The target is the RNA 2',3'-cyclic phosphodiesterase from Turicimonas.

Target sequence: MESQPSNIMPSIRTFIAIPCPIEVQERLAKFGEEITEVNPKARLISPFNYHITLAYIGETDTTRVNEIKDLLSFKWEAESFWEINRLGAFSTHKIVYAAGPFSPAIEALGEKVRRLLRQNGFSFDDKPLRPHISLARKASVAPEISFEPIYMSIEKPELFQSGIKINNKLTYIKL

Starting nanobody, numbered sequentially along the chain: EVQLVESGGGVVQPGGSLRLSCVASRIDVSDSFMAWYRQTPGNQRDWLATITTGGYIYYADSVKGRFTVSRDNAKNTVYLQMNSLRPEDTALYYCRDMFSDYWGQGTLVTVSS

Here is the predicted structure of the unmutated complex.
């Protein structure tokens, strides 16, 4: 039983994502100064929240959380890396992100997860997948910098809860 | 359960060509992402190419321009045409169904004079 406003409701906000490994978090976090230089009002995202979203479910009945976790128990060998080689911006949404070229593994996981959700009666935001790792909000301009590519292992997707603050910081919780 | 059987490996001289086949059962190759990987002893598998459900084909930089993927839905088979082979292409070559995450047994390609 939670003590926040959401504790009265039997739902939580969830999404399915590929987690960002610690060493990749550390490399990406170093872009924070460059992002802030060209976006003075930017709010940097905490590196422990970095991820690649595959499906945003949103309001989720807490009694069905274990069902979703069971859907994600499929076999997956992390035999591929994503070559993160650029920074970009979603100017309308004011997000600066890191990304790489087409990754067959990310796309396959995205399509698989979304098929599992549809087949089991879960709604999700079905906009086309645009793989990216958000680094900052209130940021409309990607810094123009070159950097050595960062290779991210493409791990099995996990279910996360959003909308939780720990020590007054937004924190995505692995369920 | 999904079964993938690779064939067509062998010994070839540098600059030569081989065509690998991956015959699938209990899935339709057109309804999955089908991929080719290769592995040398003591190393992890390296991704080479993927054909998507929509028929789009993507290649690793190391093989782009030399390798070609194709799919024959009637035979439920995916092919890897390998041209301009080099000694560093020597490896065990695997087919993978990325939706079920099943792998074939592999077929050995040796490029040597």
């Amino acid at each position: 039983m939670e003590s926040q406003p959401s504790n009265i409701m039997p739902s939580i906000r969830t999404f399915i994502a590929i987690p960002c490994p610690i060493e990749v978090q550390e490399r990406l976090a170093k872009f924070g100064e460059e992002i802030t230089e060209v976006n003075p009002k930017a709010r940097l995202i905490s590196p422990f929240n970095y991820h690649i979203t595959l499906a945003y479910i949103g309001e989720t009945d807490t009694t069905r959380v274990n069902e979703i976790k069971d859907l994600l128990s499929f076999k997956w060998e992390a035999e591929s890396f994503w070559e993160i080689n650029r920074l970009g911006a979603f100017s309308t949404h004011k997000i600066v992100y890191a990304a790489g070229p087409f990754s067959p593994a990310i796309e396959a996981l995205g399509e698989k997860v979304r098929r599992l959700l549809r087949q089991n009666g879960f709604s999700f935001d079905d906009k086309p997948l645009r793989p990216h790792i958000s680094l900052a909000r209130k940021a409309s301009v990607a810094p123009e910098i070159s950097f050595e590519p960062i290779y991210m292992s493409i791990e099995k997707p996990e279910l996360f809860q959003s909308g939780i603050k720990i020590n007054n910081k937004l924190t995505y919780i692995k369920l | 359960e999904v079964q993938l059987v690779e064939s067509g490996g062998g010994v070839v001289q540098p600059g030569g060509s081989l065509r690998l086949s991956c015959v699938a059962s209990r899935i339709d190759v057109s309804d999955s992402f089908m991929a080719w990987y290769r592995q040398t002893p003591g190393n992890q598998r390296d991704w080479l190419a993927t054909i998507t459900t929509g028929g789009y084909i993507y290649y690793a930089d190391s093989v782009k321009g030399r390798f070609t993927v194709s799919r024959d839905n009637a035979k439920n088979t995916v092919y890897l045409q390998m041209n301009s082979l080099r000694p560093e292409d020597t490896a065990l070559y695997y087919c993978r169904d990325m939706f079920s995450d099943y792998w074939g047994q592999g077929t050995l390609v040796t490029v040597s004079s």

All structures and binding outcomes here are computational predictions, and none has been measured.

The first step makes two edits in the binder's CDR2, Thr52Ser and Gly54Tyr, and the variant is predicted to be better able to bind the target. Thr52 only grazes the target's Phe102, and Gly54 has no steady contact. Now Ser52 and the backbone of neighboring Thr53 hydrogen-bond to Glu111 on a target helix, while Tyr54 lies against that glutamate and hydrogen-bonds to the target's Arg118. These gains seem to outweigh losses elsewhere, including a salt bridge from binder Arg45 to target Glu77. Neither edit can be credited alone, and both are carried forward.

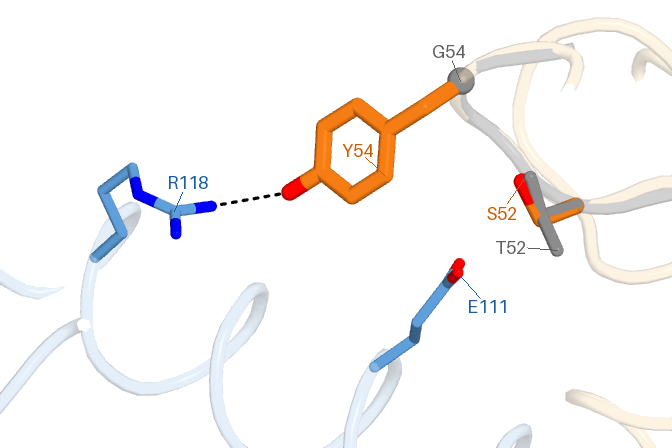
Thr52Ser and Gly54Tyr near target Glu111 and Arg118, with the old binder laid onto the new pose, old side chains in gray, new ones in orange and target residues in blue. Here and below, any dashes link polar atoms that lie close in one sampled model; the text counts only contacts that most of the models share.

Next comes Phe99His in CDR3, with which the binder is expected to bind more weakly than the best design so far. Phe99 rests on the target's Ala108, Glu111 and Lys112, and its backbone hydrogen-bonds to Lys112. Histidine keeps all of this and adds hydrogen bonds to Glu111 and the Ala108 backbone. These may not repay the cost of stripping water from a more polar ring. Phe99 stays.

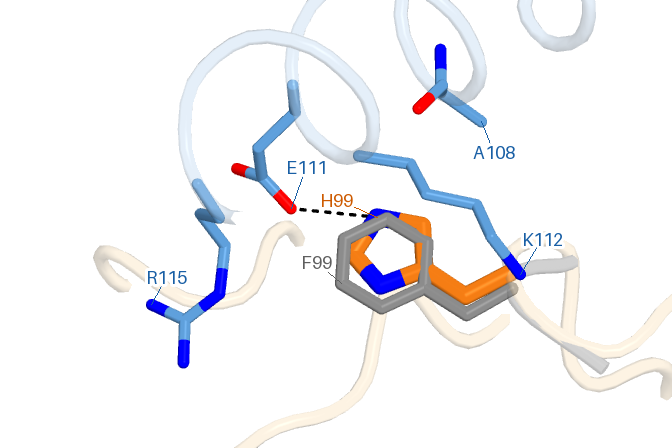
Phe99His beside target Ala108, Glu111, Lys112 and Arg115.

Following Tyr58Arg in CDR2, the binder is predicted to hold the target more tightly. Both side chains lie against Phe102 in a target loop, so the contacts do not explain the gain. A positive charge may suit an aromatic ring with the target's acidic Glu107 nearby, though no salt bridge appears. Arg58 is carried forward.

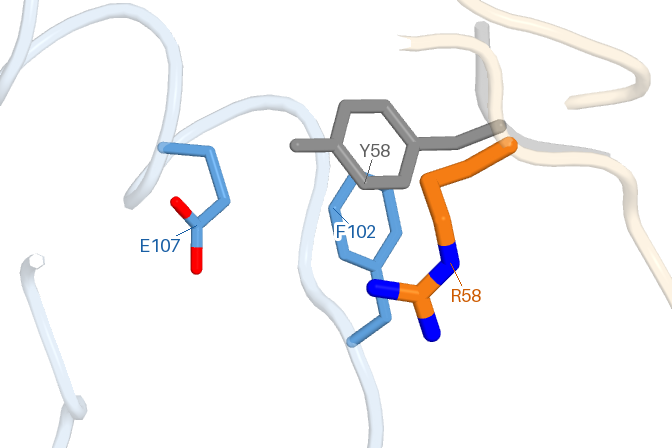
Tyr58Arg with target Phe102 and Glu107.

For Phe99Val, the prediction in a word is worse. Valine touches the target's Ala108 and Lys112, but gives up phenylalanine's contact with Glu111 and its backbone hydrogen bond to Lys112. A short, branched side chain probably covers too little of the helix, however hydrophobic it is. The edit is dropped.

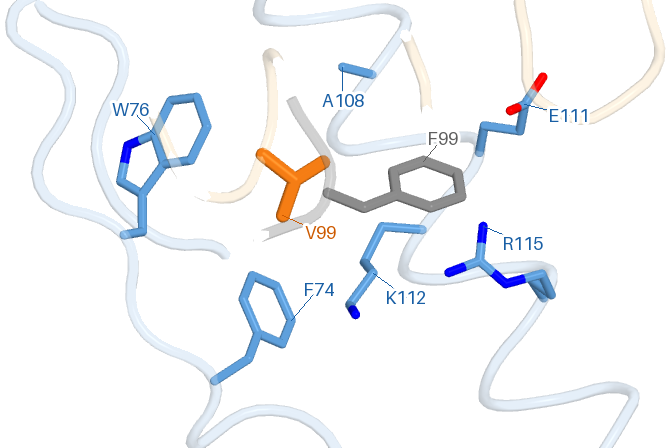
Phe99Val among target Phe74, Trp76, Ala108, Glu111, Lys112 and Arg115.

The Tyr54Asp variant is thought to bind about as well as the best design so far. A ring lying on the target's Glu111 gives way to a negative charge close to it, which should be unfavorable. New contacts elsewhere, including a salt bridge from binder Arg45 to target Glu79, may compensate. Tyr54 is retained.

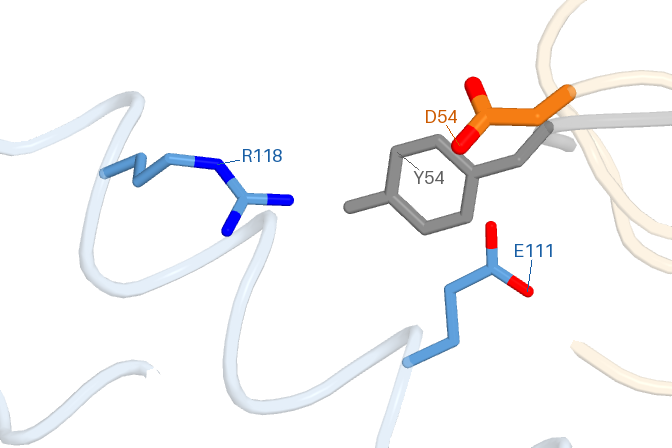
Tyr54Asp near target Glu111 and Arg118.

With Tyr54Thr, computed binding again roughly matches the best design so far. Threonine makes no steady contact, while the binder's Thr53 takes up packing against the target's Glu111. Together with the previous step, this suggests that the ring at position 54 is replaceable. With nothing gained, tyrosine stays.

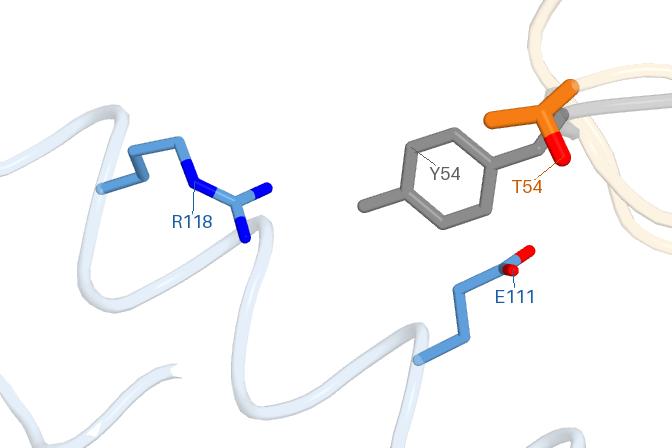
Tyr54Thr near target Glu111 and Arg118.

Following Thr53Lys and Arg58Tyr, the binder is expected to bind far less tightly. Thr53 hydrogen-bonds to the target's Glu111 through both backbone and side chain, and Arg58 rests on the target's Phe102, but the variant cannot be placed on the target with confidence. Restoring Tyr58 alone would recreate an earlier design that does dock, so suspicion for the collapse falls on lysine. It may be too long here, or repelled by the target's Arg115 and Arg118. Neither edit is kept.

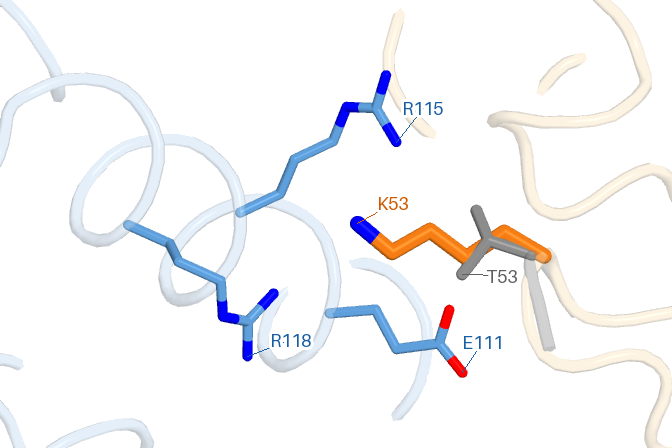
Thr53Lys near target Glu111, Arg115 and Arg118, with the variant laid onto the earlier design's pose.

The next step pairs Arg58Leu with Asp101Glu in CDR3, and the predicted verdict is far worse. Beforehand, Arg58 meets the target's Phe102 and Asp101 hydrogen-bonds to the backbone of the target's Glu77. Afterwards there is no reliable model of the complex. Leucine removes a possibly helpful charge, and glutamate may reach closer to the target's acidic Glu77 and Glu79, but the two effects cannot be separated. Both edits are dropped.

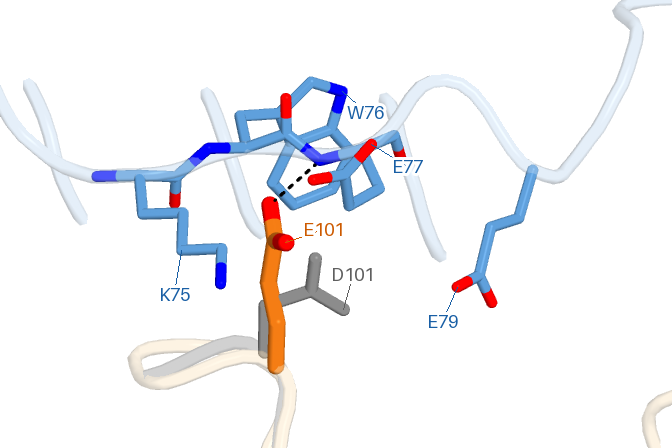
Asp101Glu with target Lys75, Trp76, Glu77 and Glu79.

The variant with Thr53Ser and Asp101Thr is thought to be better able to bind the target. Ser53 preserves both hydrogen bonds to the target's Glu111 with a smaller side chain. Thr101 trades aspartate's hydrogen bond to the target's Glu77 backbone for packing on its Trp76. Removing a negative charge beside an acidic stretch is a plausible benefit, although neither edit is tested alone. Both join the best design so far.

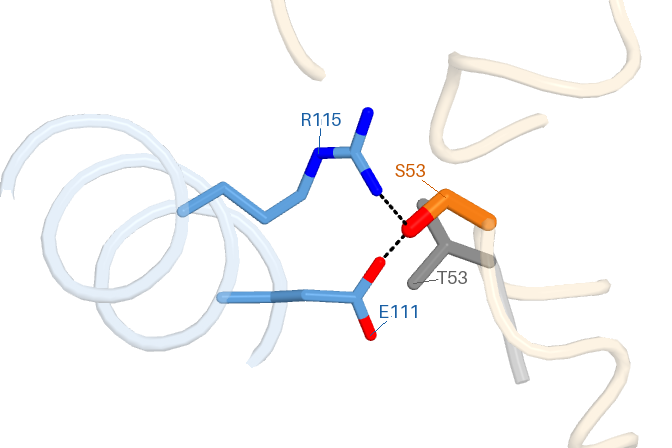
Thr53Ser beside target Glu111 and Arg115.

With Phe33Tyr in CDR1, the binder is predicted to bind far more weakly. Either ring sits on the target's Glu107, Ala108 and Glu111, but the surroundings change. Binder Thr50 leaves target Pro104, and binder Phe99 loses its Glu111 contact and its hydrogen bond to Lys112, meeting the target's Phe74, Trp76 and Leu109 instead. There seems to be no room for the added hydroxyl without disturbing the interface. Phe33 stays.

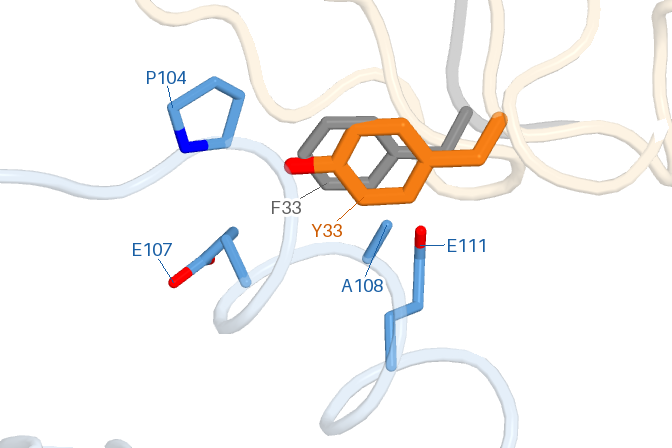
Phe33Tyr with target Pro104, Glu107, Ala108 and Glu111.

Following Ser52Ile and Tyr54Gly, modelled binding is less tight. Isoleucine touches the target's Glu111 but cannot replace serine's hydrogen bond, and glycine gives up tyrosine's contacts with Glu111 and Arg118. The binder shifts, and its Ser53 backbone also lets go of Glu111. A new salt bridge from binder Arg58 to target Glu107 does not make up the difference. Since position 54 tolerates other residues, isoleucine is the likelier cause, though it is not isolated. Neither edit is kept.

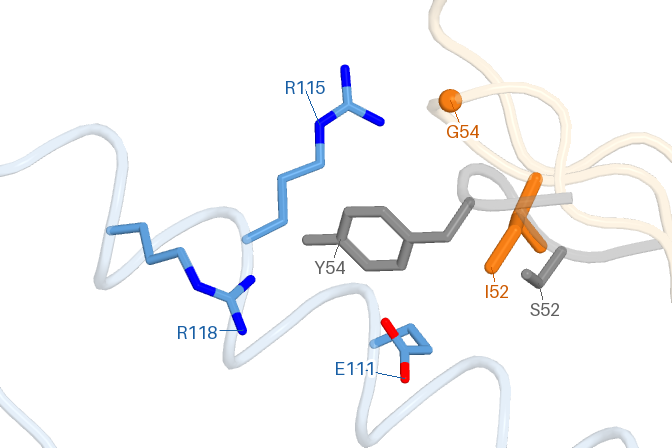
Ser52Ile and Tyr54Gly near target Glu111, Arg115 and Arg118.

Summed up in a word, Tyr56Arg is predicted to be neutral. Neither residue at this CDR2 position touches the target steadily, so the new charge has no partner. The salt bridge from binder Asp31 to target Arg115 disappears at little apparent cost. Tyr56 is retained.

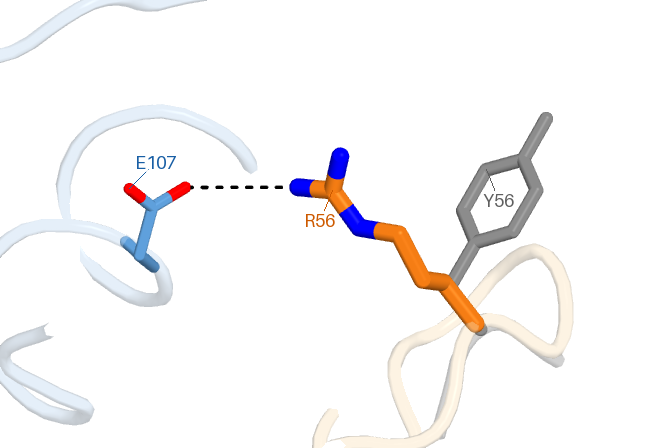
Tyr56Arg with target Glu107.

The variant carrying Phe99Gln and Ser100Trp is thought to be far less able to bind the target. Phe99 spans the target's Ala108, Glu111, Lys112 and Arg115, while Ser100 just brushes Lys112. Gln99 hydrogen-bonds to Lys112 but otherwise turns to the target's Lys75 through Ala78, and Trp100 lies on Lys75 and Glu77. Binder Thr101 loses target Trp76. The new hydrogen bonds appear to be a poor exchange for a ring covering the helix, though either edit could contribute. Both are dropped.

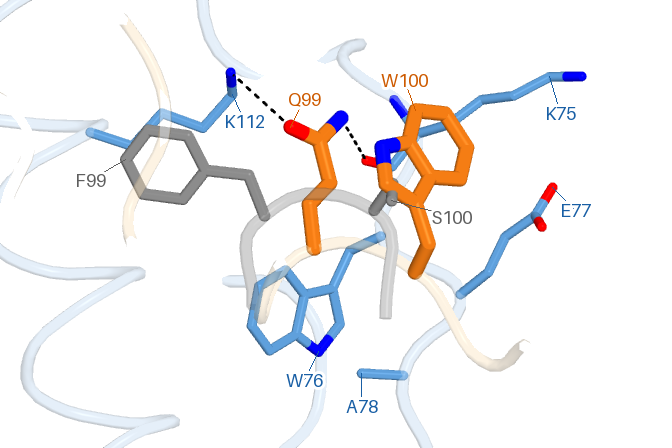
Phe99Gln and Ser100Trp with target Lys75, Trp76, Glu77, Ala78 and Lys112, the old binder laid onto the new pose.

With Arg58Val and Phe99Tyr, the binder is expected to bind more weakly than the best design so far. Valine still touches the target's Phe102 but lacks arginine's charge. Tyr99 keeps most of phenylalanine's contacts and adds a hydrogen bond to the target's Glu111, while losing Ala108. As with histidine, that extra bond comes with no overall gain, though here valine may share the blame. Neither edit is kept.

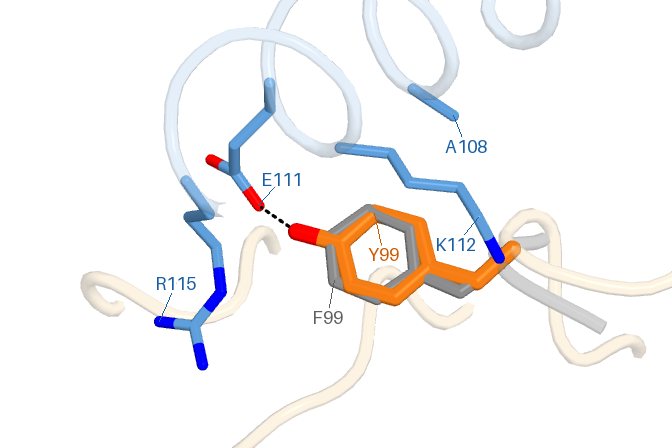
Phe99Tyr beside target Ala108, Glu111, Lys112 and Arg115.

Following Phe33Tyr and Tyr54Arg, predicted binding is far less tight. Tyr33 keeps phenylalanine's contacts, but binder Thr50 again leaves target Pro104. Arg54 replaces tyrosine's packing on the target's Glu111 and hydrogen bond to its Arg118 with a like charge near that arginine. Phe33Tyr causes a large loss by itself, so the added cost of any repulsion is unclear. Both edits are dropped.

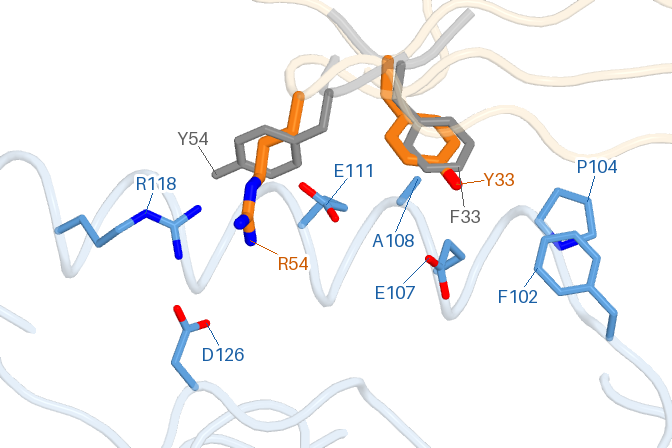
Phe33Tyr and Tyr54Arg with target Phe102, Pro104, Glu107, Ala108, Glu111, Arg118 and Asp126.

The best design overall carries Thr52Ser, Thr53Ser, Gly54Tyr, Tyr58Arg and Asp101Thr. It has a confidently modelled interface and is predicted to bind far better than the starting nanobody.

Final sequence: EVQLVESGGGVVQPGGSLRLSCVASRIDVSDSFMAWYRQTPGNQRDWLATISSYGYIRYADSVKGRFTVSRDNAKNTVYLQMNSLRPEDTALYYCRDMFSTYWGQGTLVTVSS

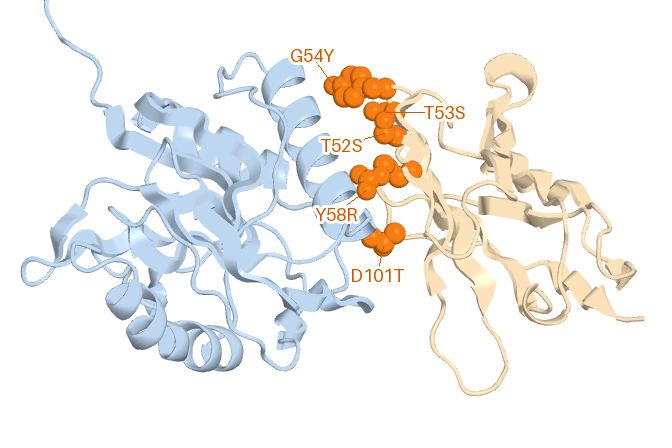
The whole final complex, with the target in pale blue, the binder in pale orange and the side chains that differ from the start as orange spheres.

The predictions favor a binder that covers the target's helical surface from Pro104 to Arg118, with Glu111 at the center. They favor phenylalanine at binder positions 33 and 99 to lie across Ala108 and its charged neighbors, and small hydroxyl side chains at 52 and 53 to hydrogen-bond to Glu111. Arginine at 58 is preferred against the target's Phe102, and uncharged threonine at 101 suits its Trp76. Binder Trp47, Thr50 and Met98 cover target Pro104, while Asp31 and Arg96 form salt bridges to target Arg115 and Glu79, although none of these five is varied. Binder positions 54 and 56 look more forgiving.

The predictions weigh most clearly against a hydroxyl on the binder's ring at 33, and against a smaller or more polar residue at 99, even one that adds hydrogen bonds. On the less certain evidence of paired edits, they also disfavor isoleucine at 52, lysine at 53, aliphatic residues at 58, tryptophan at 100 and an acidic side chain at 101.